# A minibinder for the *Streptococcus sanguinis* ATP synthase delta subunit

## The target and its site

The target is the delta subunit of ATP synthase from *Streptococcus sanguinis*, possibly only one domain of it. In bacteria, this subunit helps hold the catalytic head of the enzyme to its membrane-bound part. Every structure and outcome on this page comes from a model's prediction; nothing here is an experimental result.

Target sequence: MDKKQYAIIEKYALPFVQTVFEKGQQEDVFEKLSQIKAVFAETGLADFLSHIGISDHEKEKSLRLFQNSGSQLLDNLIEIVILNHREDLFYEIVLESQHQLEKISNEFEVTLRSVQPLTASQKEKIRPIIEQKMGLKVRSLKEELDSSLIGGFVISANNKTIDASIKRQLQVIKEKLK

Starting design, a 69-residue minibinder: MSERLEKALAELRLLYISLIERIEGEKNYEEVLRLLRRAARERRRVLAKHGYTREEYEREKREYARRRR

Predicted structure:
Amino acid sequence: MDKKQYAIIEKYALPFVQTVFEKGQQEDVFEKLSQIKAVFAETGLADFLSHIGISDHEKEKSLRLFQNSGSQLLDNLIEIVILNHREDLFYEIVLESQHQLEKISNEFEVTLRSVQPLTASQKEKIRPIIEQKMGLKVRSLKEELDSSLIGGFVISANNKTIDASIKRQLQVIKEKLK
Amino acid sequence: MSERLEKALAELRLLYISLIERIEGEKNYEEVLRLLRRAARERRRVLAKHGYTREEYEREKREYARRRR
């Protein structure tokens, strides 16, 4: 995504999020954005809006499916996106809006990469550690398996990473022995 | 663009247009979301019909998008 497109996405996302926060609707809107995000991820609807060569009328009809969300603020955002012919950026606007709401609440989806899945007990123990070390609340813990780590784990949220992998520890030792 | 990818995208286009027409006018938002999510199975069937795994499709699509830039 180039710098110009990101600036356009922010022009829609930031004022929307500011209004949501001012009206105290953060929790409701976050949930509704999550629903739309899941639909787009599962269906590939973003491809349809961006790359499959459909008419402006078809793009508009696609987004209007989401305009009875129960959130007037979200429905208004969708209308603005349609009126400005930015349907192809809608998914990115949803992602950015959700990210901005995470930053305001300081509550994030946290990605944990490890060689093997953690048990439920291990996840319960690691959650408060993540919160303390990263200074945030954990909304959800998303596991990803990565055998290249050799052992340990890598935690990522809000553009921050805590790398406690054995692979990283070996690299640090190697650099010190130079 | 590969002939396989072109055919898959054309069928997906028709799938989405038909889906939107079926859902257009539905007043129950939960039902709209449910009907759209069911399309994930139809999408998987279309990709499989053209010989794609999800990983192959995403890789070829990324390559196609890169070439268009």

The site lies mostly on target helices, with G44, H51, I54, N68 and S69 in loops. It mixes greasy residues (I36, V39, F48, I54, L65, F66) with charged ones (K32, E42, D47, E58, K61). In the starting design, binder helix 1 places R13, Y16, I17, I20 and I23 against target residues from T43 to L65. Binder helix 2, from Y29 to R43, covers F66, V39 and E42. Binder E24 pairs with target K61, and binder K61 pairs with target D47.

All edits below are to the binder, and each round starts from the current lead.

## The I54 end and the F66 patch

Round 1. Engineered into the current lead, R13->Y + A40->Y + R54->V + R69->N is predicted to loosen binding, so the lead stays. R13 rests on target I54; Y13 reaches F48, H51 and I54 and hydrogen-bonds to E58. Y40 has only a marginal contact with target E42, where A40 sits firmly. R54 and R69 had weak contacts with target A41 and D2, and their replacements have none. The contacts don't settle which change matters.

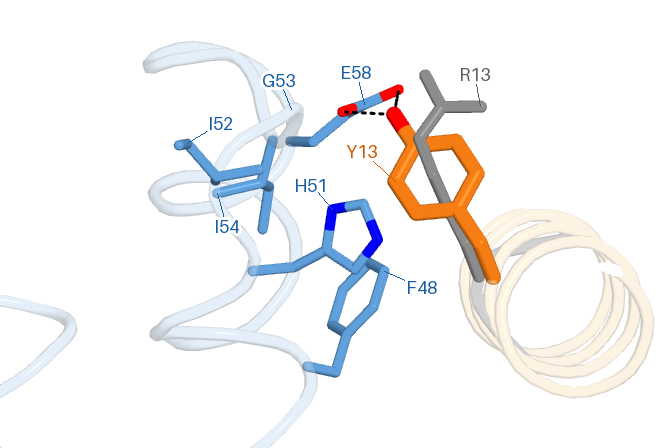
R13->Y in close-up: old side chain gray, new one orange, and target residues F48, H51, I52, G53, I54 and E58 blue. Only one of the repeated predictions is pictured each time, with dashes for its possible hydrogen bonds; the text counts only contacts that most of the models share.

Round 2. When R13->A + Y16->H + Y29->W is introduced into the current lead, predicted binding holds about steady, and the lead is kept. A13 still meets target I54 and adds F48. H16 keeps its hydrogen bond to the T43 backbone and its contact with F48, and adds L45. W29 stays on F66 and S69, gives up N68, and gains I36 and a hydrogen bond to Q35. Histidine and tryptophan probably serve here because, like tyrosine, they are aromatic and can hydrogen-bond.

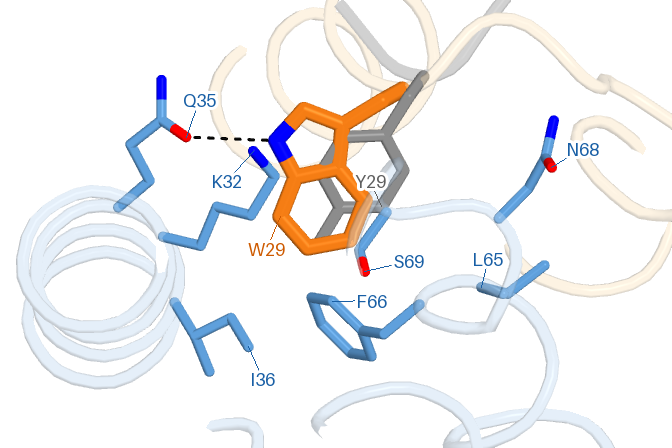
Y29->W beside target residues K32, Q35, I36, L65, F66, N68 and S69.

Round 3. For the L12->Y + E24->N + A39->S variant, binding probably deteriorates, and the lead stays. Position 12 touches nothing on the target before or after, and position 39 only grazes T43 either way. E24 has a salt bridge with target K61; N24 merely brushes L65. Uncharged asparagine cannot replace that pairing, a likely contributor to the loss, although binder E21 now forms a salt bridge with the same lysine. Elsewhere, Y16 gains L45 and R43 loses G44.

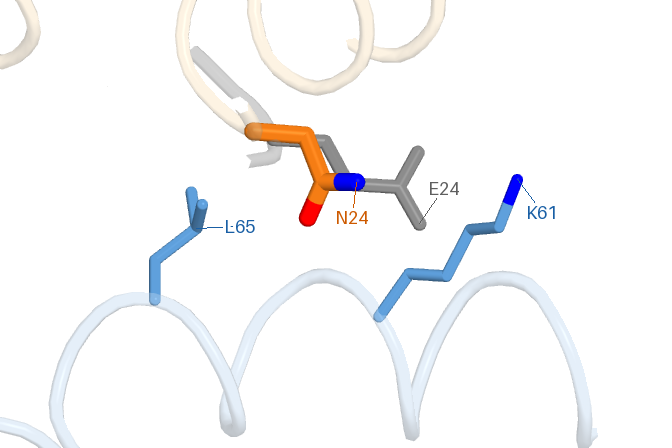
E24->N beside target residues K61 and L65.

## Aromatic positions 16 and 29

Round 4. As a result of Y29->S + R43->T + Y57->W, predicted affinity drops sharply, and the lead stays. The model no longer places the binder with confidence, so there are no new contacts to read. What is at stake is Y29 on target F66, N68 and S69, R43 on T43 and G44, and a faint touch of Y57 on D47. Serine is probably too small to cover F66 as tyrosine does, but the three edits are not separated.

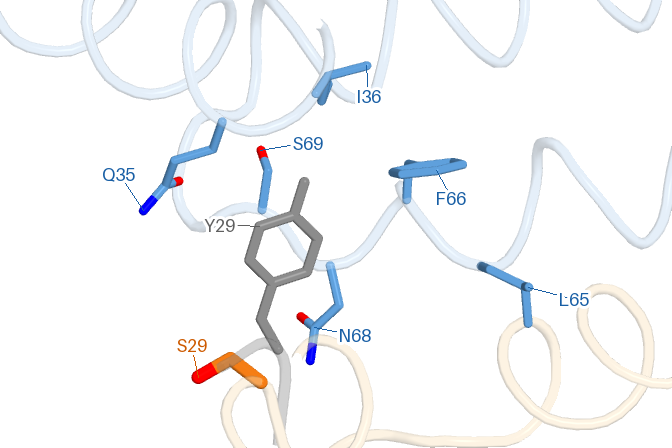
Y29->S laid onto the earlier design's pose, with target residues Q35, I36, L65, F66, N68 and S69.

Round 5. Engineered into the current lead, Y16->H + E24->N + Y29->M + L36->Y is predicted to loosen binding severely, and the lead stays. Again the model gives no trustworthy placement. L36 normally covers target V39, L65 and F66, while Y29 covers F66, N68 and S69. H16 also appears in round 2, where binding holds, so it is unlikely to be the whole cause. The rest remains unresolved.

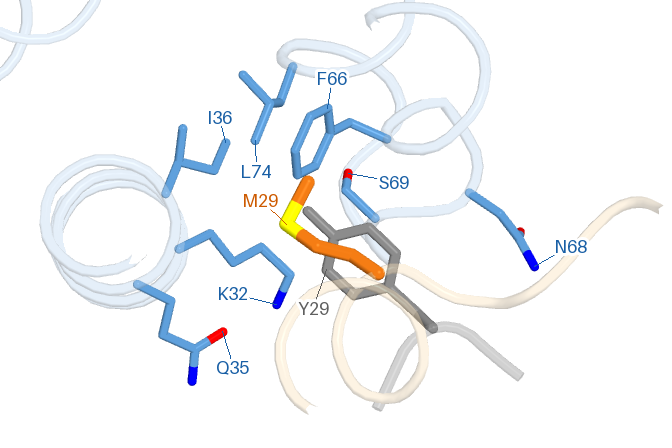
Y29->M beside target residues K32, Q35, I36, F66, N68, S69 and L74.

Round 6. When Y16->F + E24->D + Y29->F is introduced into the current lead, predicted binding stays about level, and the lead is kept. F16 loses the hydrogen bond to the T43 backbone but sits against T43, G44, L45 and F48. D24 preserves the salt bridge with target K61, which binder E21 joins. F29 keeps F66, N68 and S69 and adds I36. At 16 and 29, the aromatic ring seems to matter more than the hydroxyl.

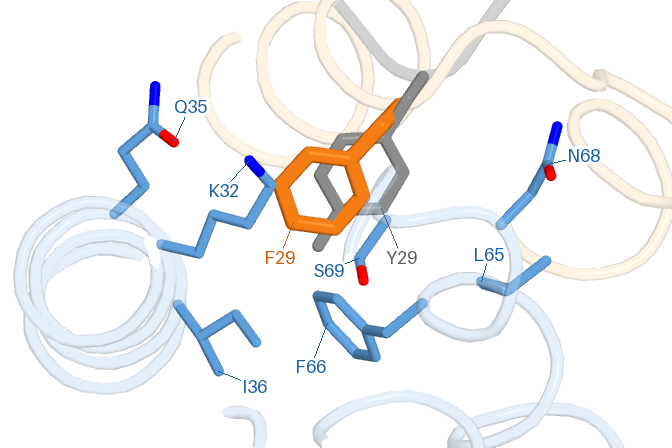
Y29->F beside target residues K32, Q35, I36, L65, F66, N68 and S69.

Round 7. For the R13->M + Y29->W + R37->M variant, binding probably improves, and all three edits carry forward into a new lead. M13 extends the old I54 contact to target D47, F48 and H51. W29 covers K32, I36, F66 and S69 and hydrogen-bonds to Q35. M37 gives up a salt bridge with target E42 but still touches E42 and V39. Y16 also gains L45 and a hydrogen bond to the G44 backbone, while I17 loses E58. Methionine's flexible, greasy side chain plausibly suits F48 and I54, but the gain belongs to the set.

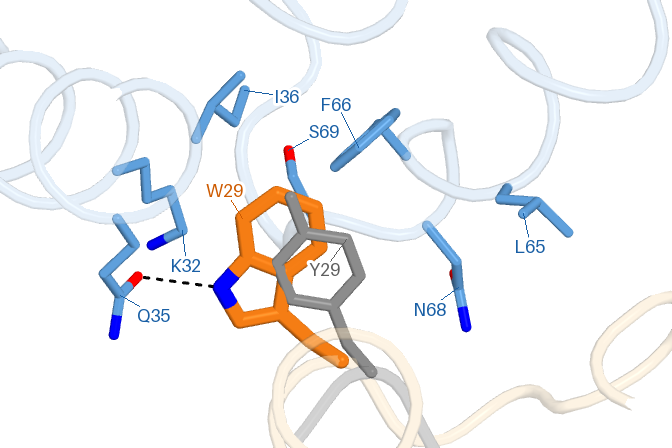
Y29->W in the round 7 variant, beside target residues K32, Q35, I36, L65, F66, N68 and S69.

## The T43 to I54 stretch

Round 8. As a result of Y16->H + L33->I + R43->Y, predicted affinity roughly holds, and the lead is kept. H16 retains target L45 and F48 but exchanges its backbone hydrogen bonds at T43 and G44 for one to S62. I33 keeps Q35 and F66 and loses V39. Y43 still covers T43 and G44, M37 adds A38, and binder R44 forms a salt bridge with E42. These gains may offset the losses.

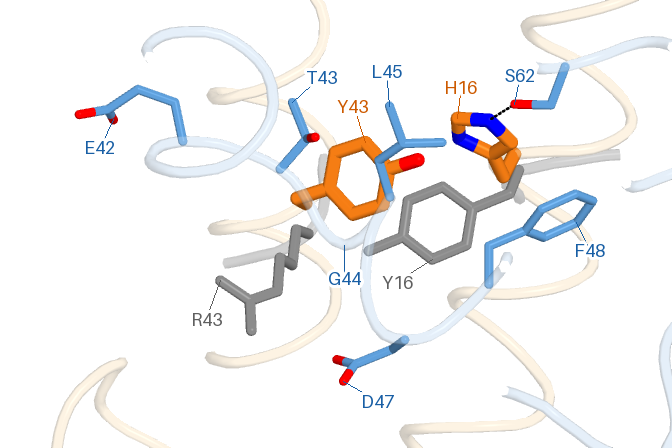
Y16->H and R43->Y beside target residues E42, T43, G44, L45, D47, F48 and S62.

Round 9. Engineered into the current lead, L9->K + M13->I + Y16->W + L33->D is predicted to loosen binding severely, and the lead stays. K9 loses a faint touch on target H51, and I13 drops D47 and I54. W16 keeps T43, L45 and F48 and hydrogen-bonds to S62. D33 gives up Q35 and F66 and only skims V39; a negative charge is a likely poor fit for that greasy patch. Further off, I20 loses L65, W29 loses K32, and Y57 loses a hydrogen bond to D47.

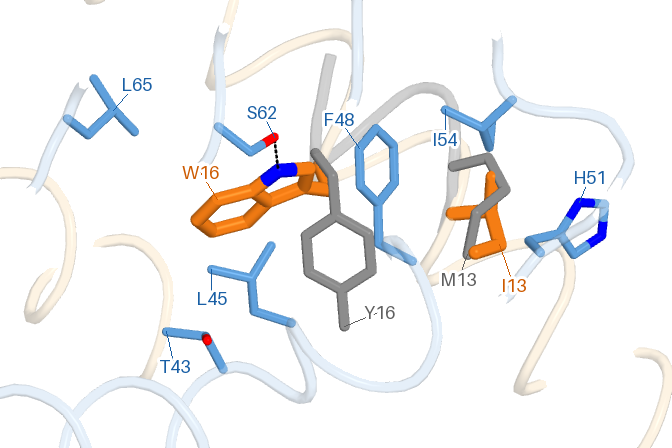
Y16->W and M13->I beside target residues T43, L45, F48, H51, I54, S62 and L65.

Round 10. When M13->A + Y16->N + K61->V is introduced into the current lead, predicted binding declines sharply, and the lead stays. A13 keeps only target I54 of the four residues M13 covers. N16 retains F48 but loses L45 and both backbone hydrogen bonds. V61 loses the salt bridge with target D47. The smaller side chains at 13 and 16 probably leave too much greasy surface uncovered, though the edits are not tested apart.

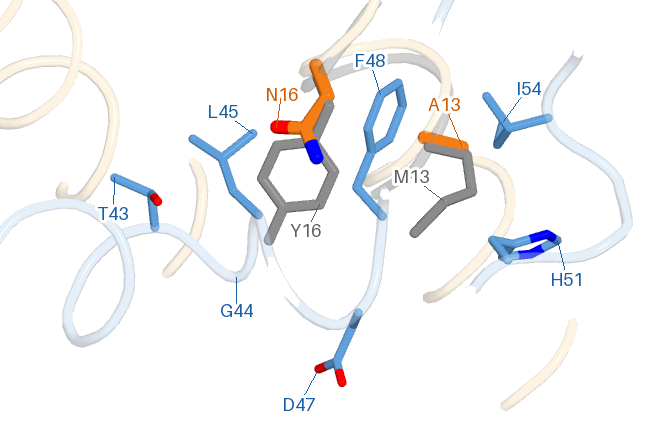
Y16->N and M13->A beside target residues T43, G44, L45, D47, F48, H51 and I54.

Round 11. For the M13->R + L19->A + R43->Y + K61->V variant, binding probably persists about unchanged, and the lead is kept. R13 gives up target D47, F48 and H51, keeps I54, and gains a salt bridge with E58 and a hydrogen bond to the G53 backbone. The new charge pairing may pay for the lost contact. Position 19 never meets the target, and Y43 keeps T43 and G44. V61 touches D47 without a salt bridge, so losing that bridge is not always costly.

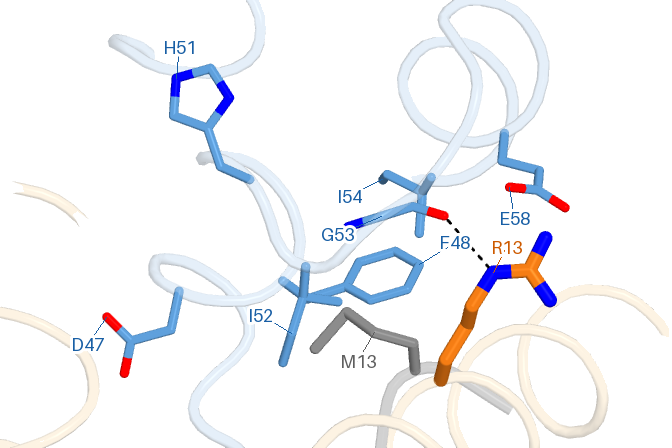
M13->R beside target residues D47, F48, H51, I52, G53, I54 and E58.

## The V39 and F66 face, and the E42 to D47 edge

Round 12. As a result of V32->Y + L33->W + L36->V + M37->R, predicted affinity falls steeply, and the lead stays. The model cannot settle on a placement. In the lead, V32 meets target L65, L33 meets Q35, V39 and F66, L36 meets V39 and F66, and M37 meets V39 and E42. Tyrosine and tryptophan are much bulkier than the residues they replace and may not fit, but no single edit can be blamed.

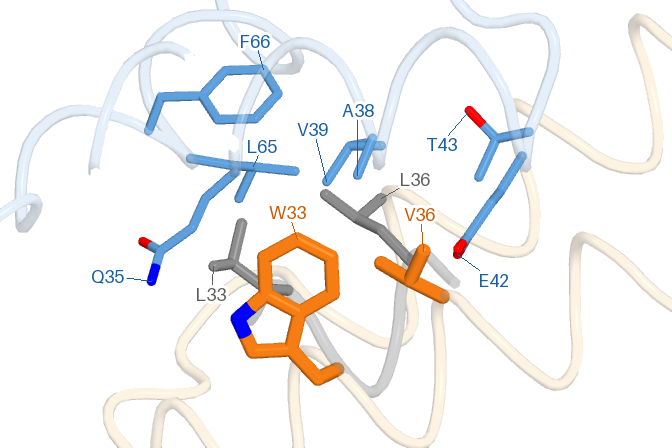
L33->W and L36->V beside target residues Q35, A38, V39, E42, T43, L65 and F66.

Round 13. Engineered into the current lead, L9->R + L33->I + R43->Y + R54->K is predicted to tighten binding, and all four edits carry forward into a new lead. L9 only grazes target H51; R9 sits against H51 and D47 and forms a salt bridge with D47. I33 keeps Q35, V39 and F66. Y43 retains T43 and G44 and adds E42, while K54 keeps the hydrogen bond to the A41 backbone. M37 gains A38, and R44 pairs with E42. Opposite charges at R9 and D47 offer a plausible reason, but the edits arrive together.

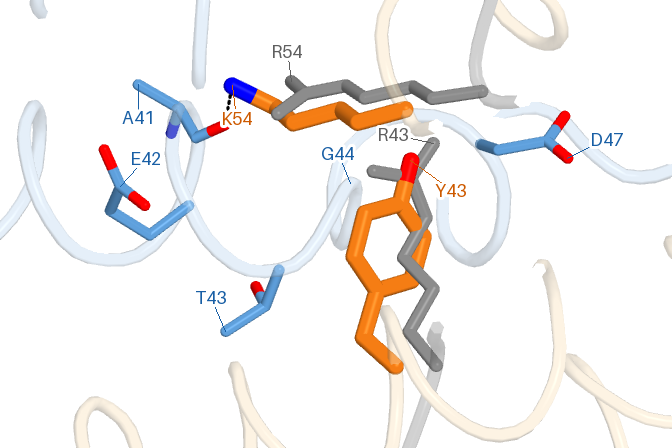
R43->Y and R54->K beside target residues A41, E42, T43, G44 and D47.

Round 14. When M13->F + I33->E + Y43->D + Y57->F is introduced into the current lead, predicted binding declines sharply, and the lead stays. F13 touches the same four target residues as M13. E33 loses F66, and D43 loses E42 and only skims T43 and G44. Negative charge probably suits neither greasy F66 nor the neighborhood of acidic E42. Y16 also loses L45 and its hydrogen bond to the T43 backbone.

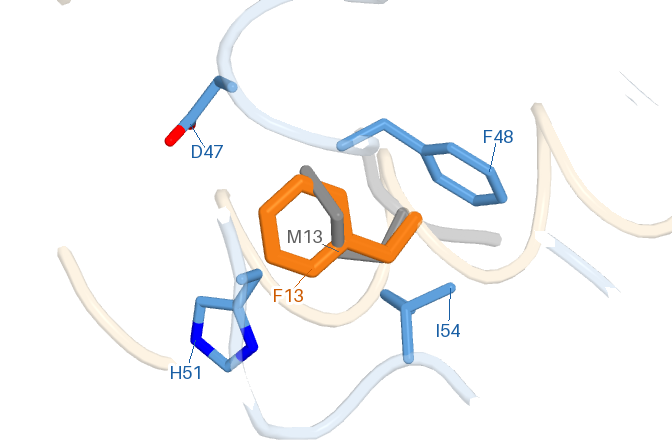
M13->F beside target residues D47, F48, H51 and I54.

Round 15. For the I17->E + E24->L + V32->N + K54->R variant, binding probably deteriorates badly, and the lead stays. E17 still meets target F48 but brings a like charge close to E58, a likely source of repulsion. L24 touches target K61 without the salt bridge. N32 swaps its contact with L65's side chain for a hydrogen bond to that residue's backbone. R54 keeps the A41 hydrogen bond and adds E42. W29 loses its hydrogen bond to Q35.

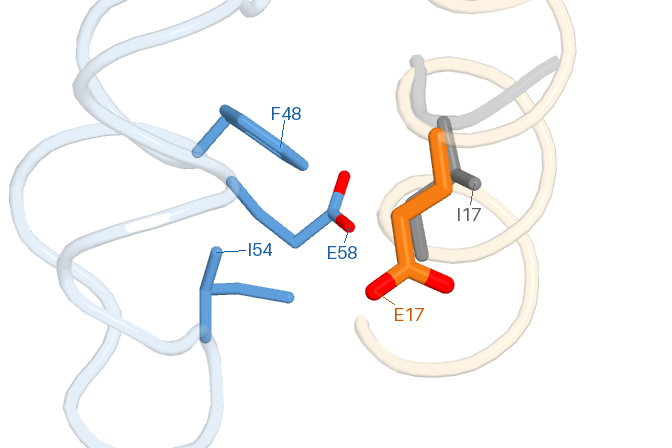
I17->E beside target residues F48, I54 and E58.

## Both binder helices across the site

Round 16. As a result of R9->K + W29->R + A40->N, predicted affinity drops sharply, and the lead stays. K9 keeps target H51 but loses D47 and its salt bridge. R29 hydrogen-bonds to Q35 and to the F66 backbone and touches N68 and S69, but no longer covers K32, I36 or the F66 side chain. Charged arginine is probably a poor stand-in for a broad aromatic there. N40 still meets E42.

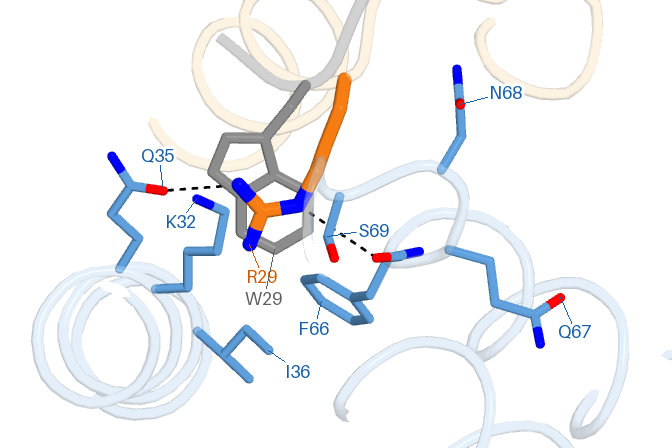
W29->R beside target residues K32, Q35, I36, F66, Q67, N68 and S69.

Round 17. Engineered into the current lead, I20->N + L36->G + M37->I is predicted to preserve binding at about the same level, and the lead is kept. N20 gives up target F48 and L65, keeps K61 and S62, and hydrogen-bonds to E58 and S62. G36 only grazes V39 and T43. I37 keeps A38 and V39 but loses E42. V32 adds F66 and I17 adds E58. The new polar contacts may balance the lost greasy ones.

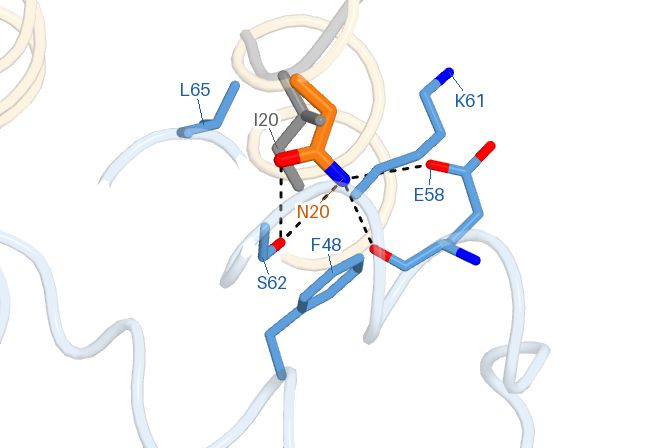
I20->N beside target residues F48, E58, K61, S62 and L65.

Round 18. When R9->Y + A39->R + Y43->F + K54->R is introduced into the current lead, predicted binding declines, and the lead stays. Y9 still touches target D47 and H51 but, being uncharged, cannot keep the salt bridge, a plausible part of the loss. R39 finds no target contact. F43 holds T43 but loses E42 and G44, and R54 keeps its hydrogen bond to the A41 backbone.

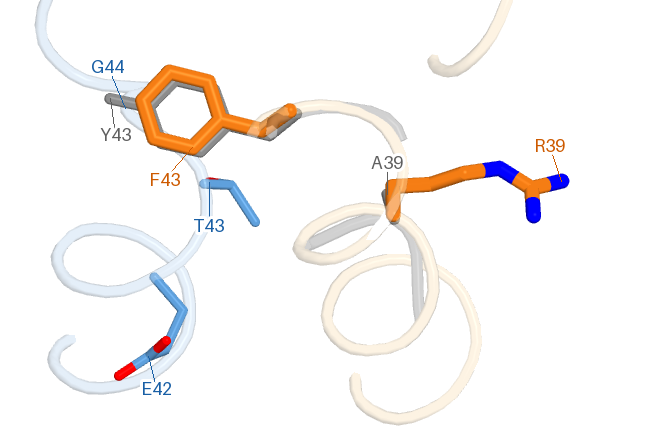
Y43->F and A39->R beside target residues E42, T43 and G44.

## The final design

The best design is the round 13 lead. It combines L9->R + R13->M + Y29->W + L33->I + R37->M + R43->Y + R54->K, and its predicted binding is far better than the starting design's.

Final design: MSERLEKARAELMLLYISLIERIEGEKNWEEVIRLLMRAAREYRRVLAKHGYTKEEYEREKREYARRRR

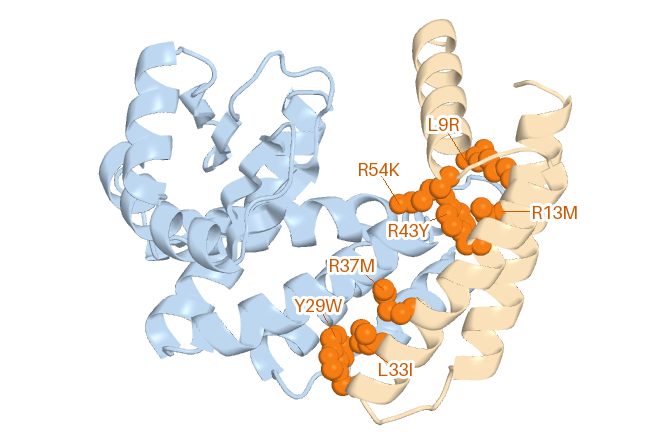
The whole final complex, with the target pale blue, the binder pale orange, and the side chains that differ from the start as orange spheres.

## What this target wants from a binder

The predictions favor a greasy, partly aromatic core with charges matched at its edges. Position 29 is the clearest case: tryptophan, tyrosine and phenylalanine all serve over target F66, while every round with serine, methionine or arginine there fails badly. Position 16 also favors an aromatic. Phenylalanine holds, and histidine holds twice but also appears in one failure; tryptophan and asparagine appear only in failures, always in company.

Position 33 favors leucine or isoleucine against V39 and F66, and acids or tryptophan there are best avoided. Position 13 is more forgiving: methionine belongs to the best design, yet arginine can hold by pairing with target E58.

At the edges, arginine at 9 suits target D47, and an acid at 24 suits target K61; rounds that remove either charge all do worse, though never in isolation. Tyrosine at 43 works beside E42, T43 and G44, while threonine, aspartate and phenylalanine there appear only in losing rounds. An acid at 17, near target E58, is a risk.

Some contacts look expendable. Binding is predicted to hold in one round without the salt bridge from binder K61, and in another with both I20 and L36 replaced. A count of contacts alone is therefore a weak guide, and single edits would be needed to assign credit.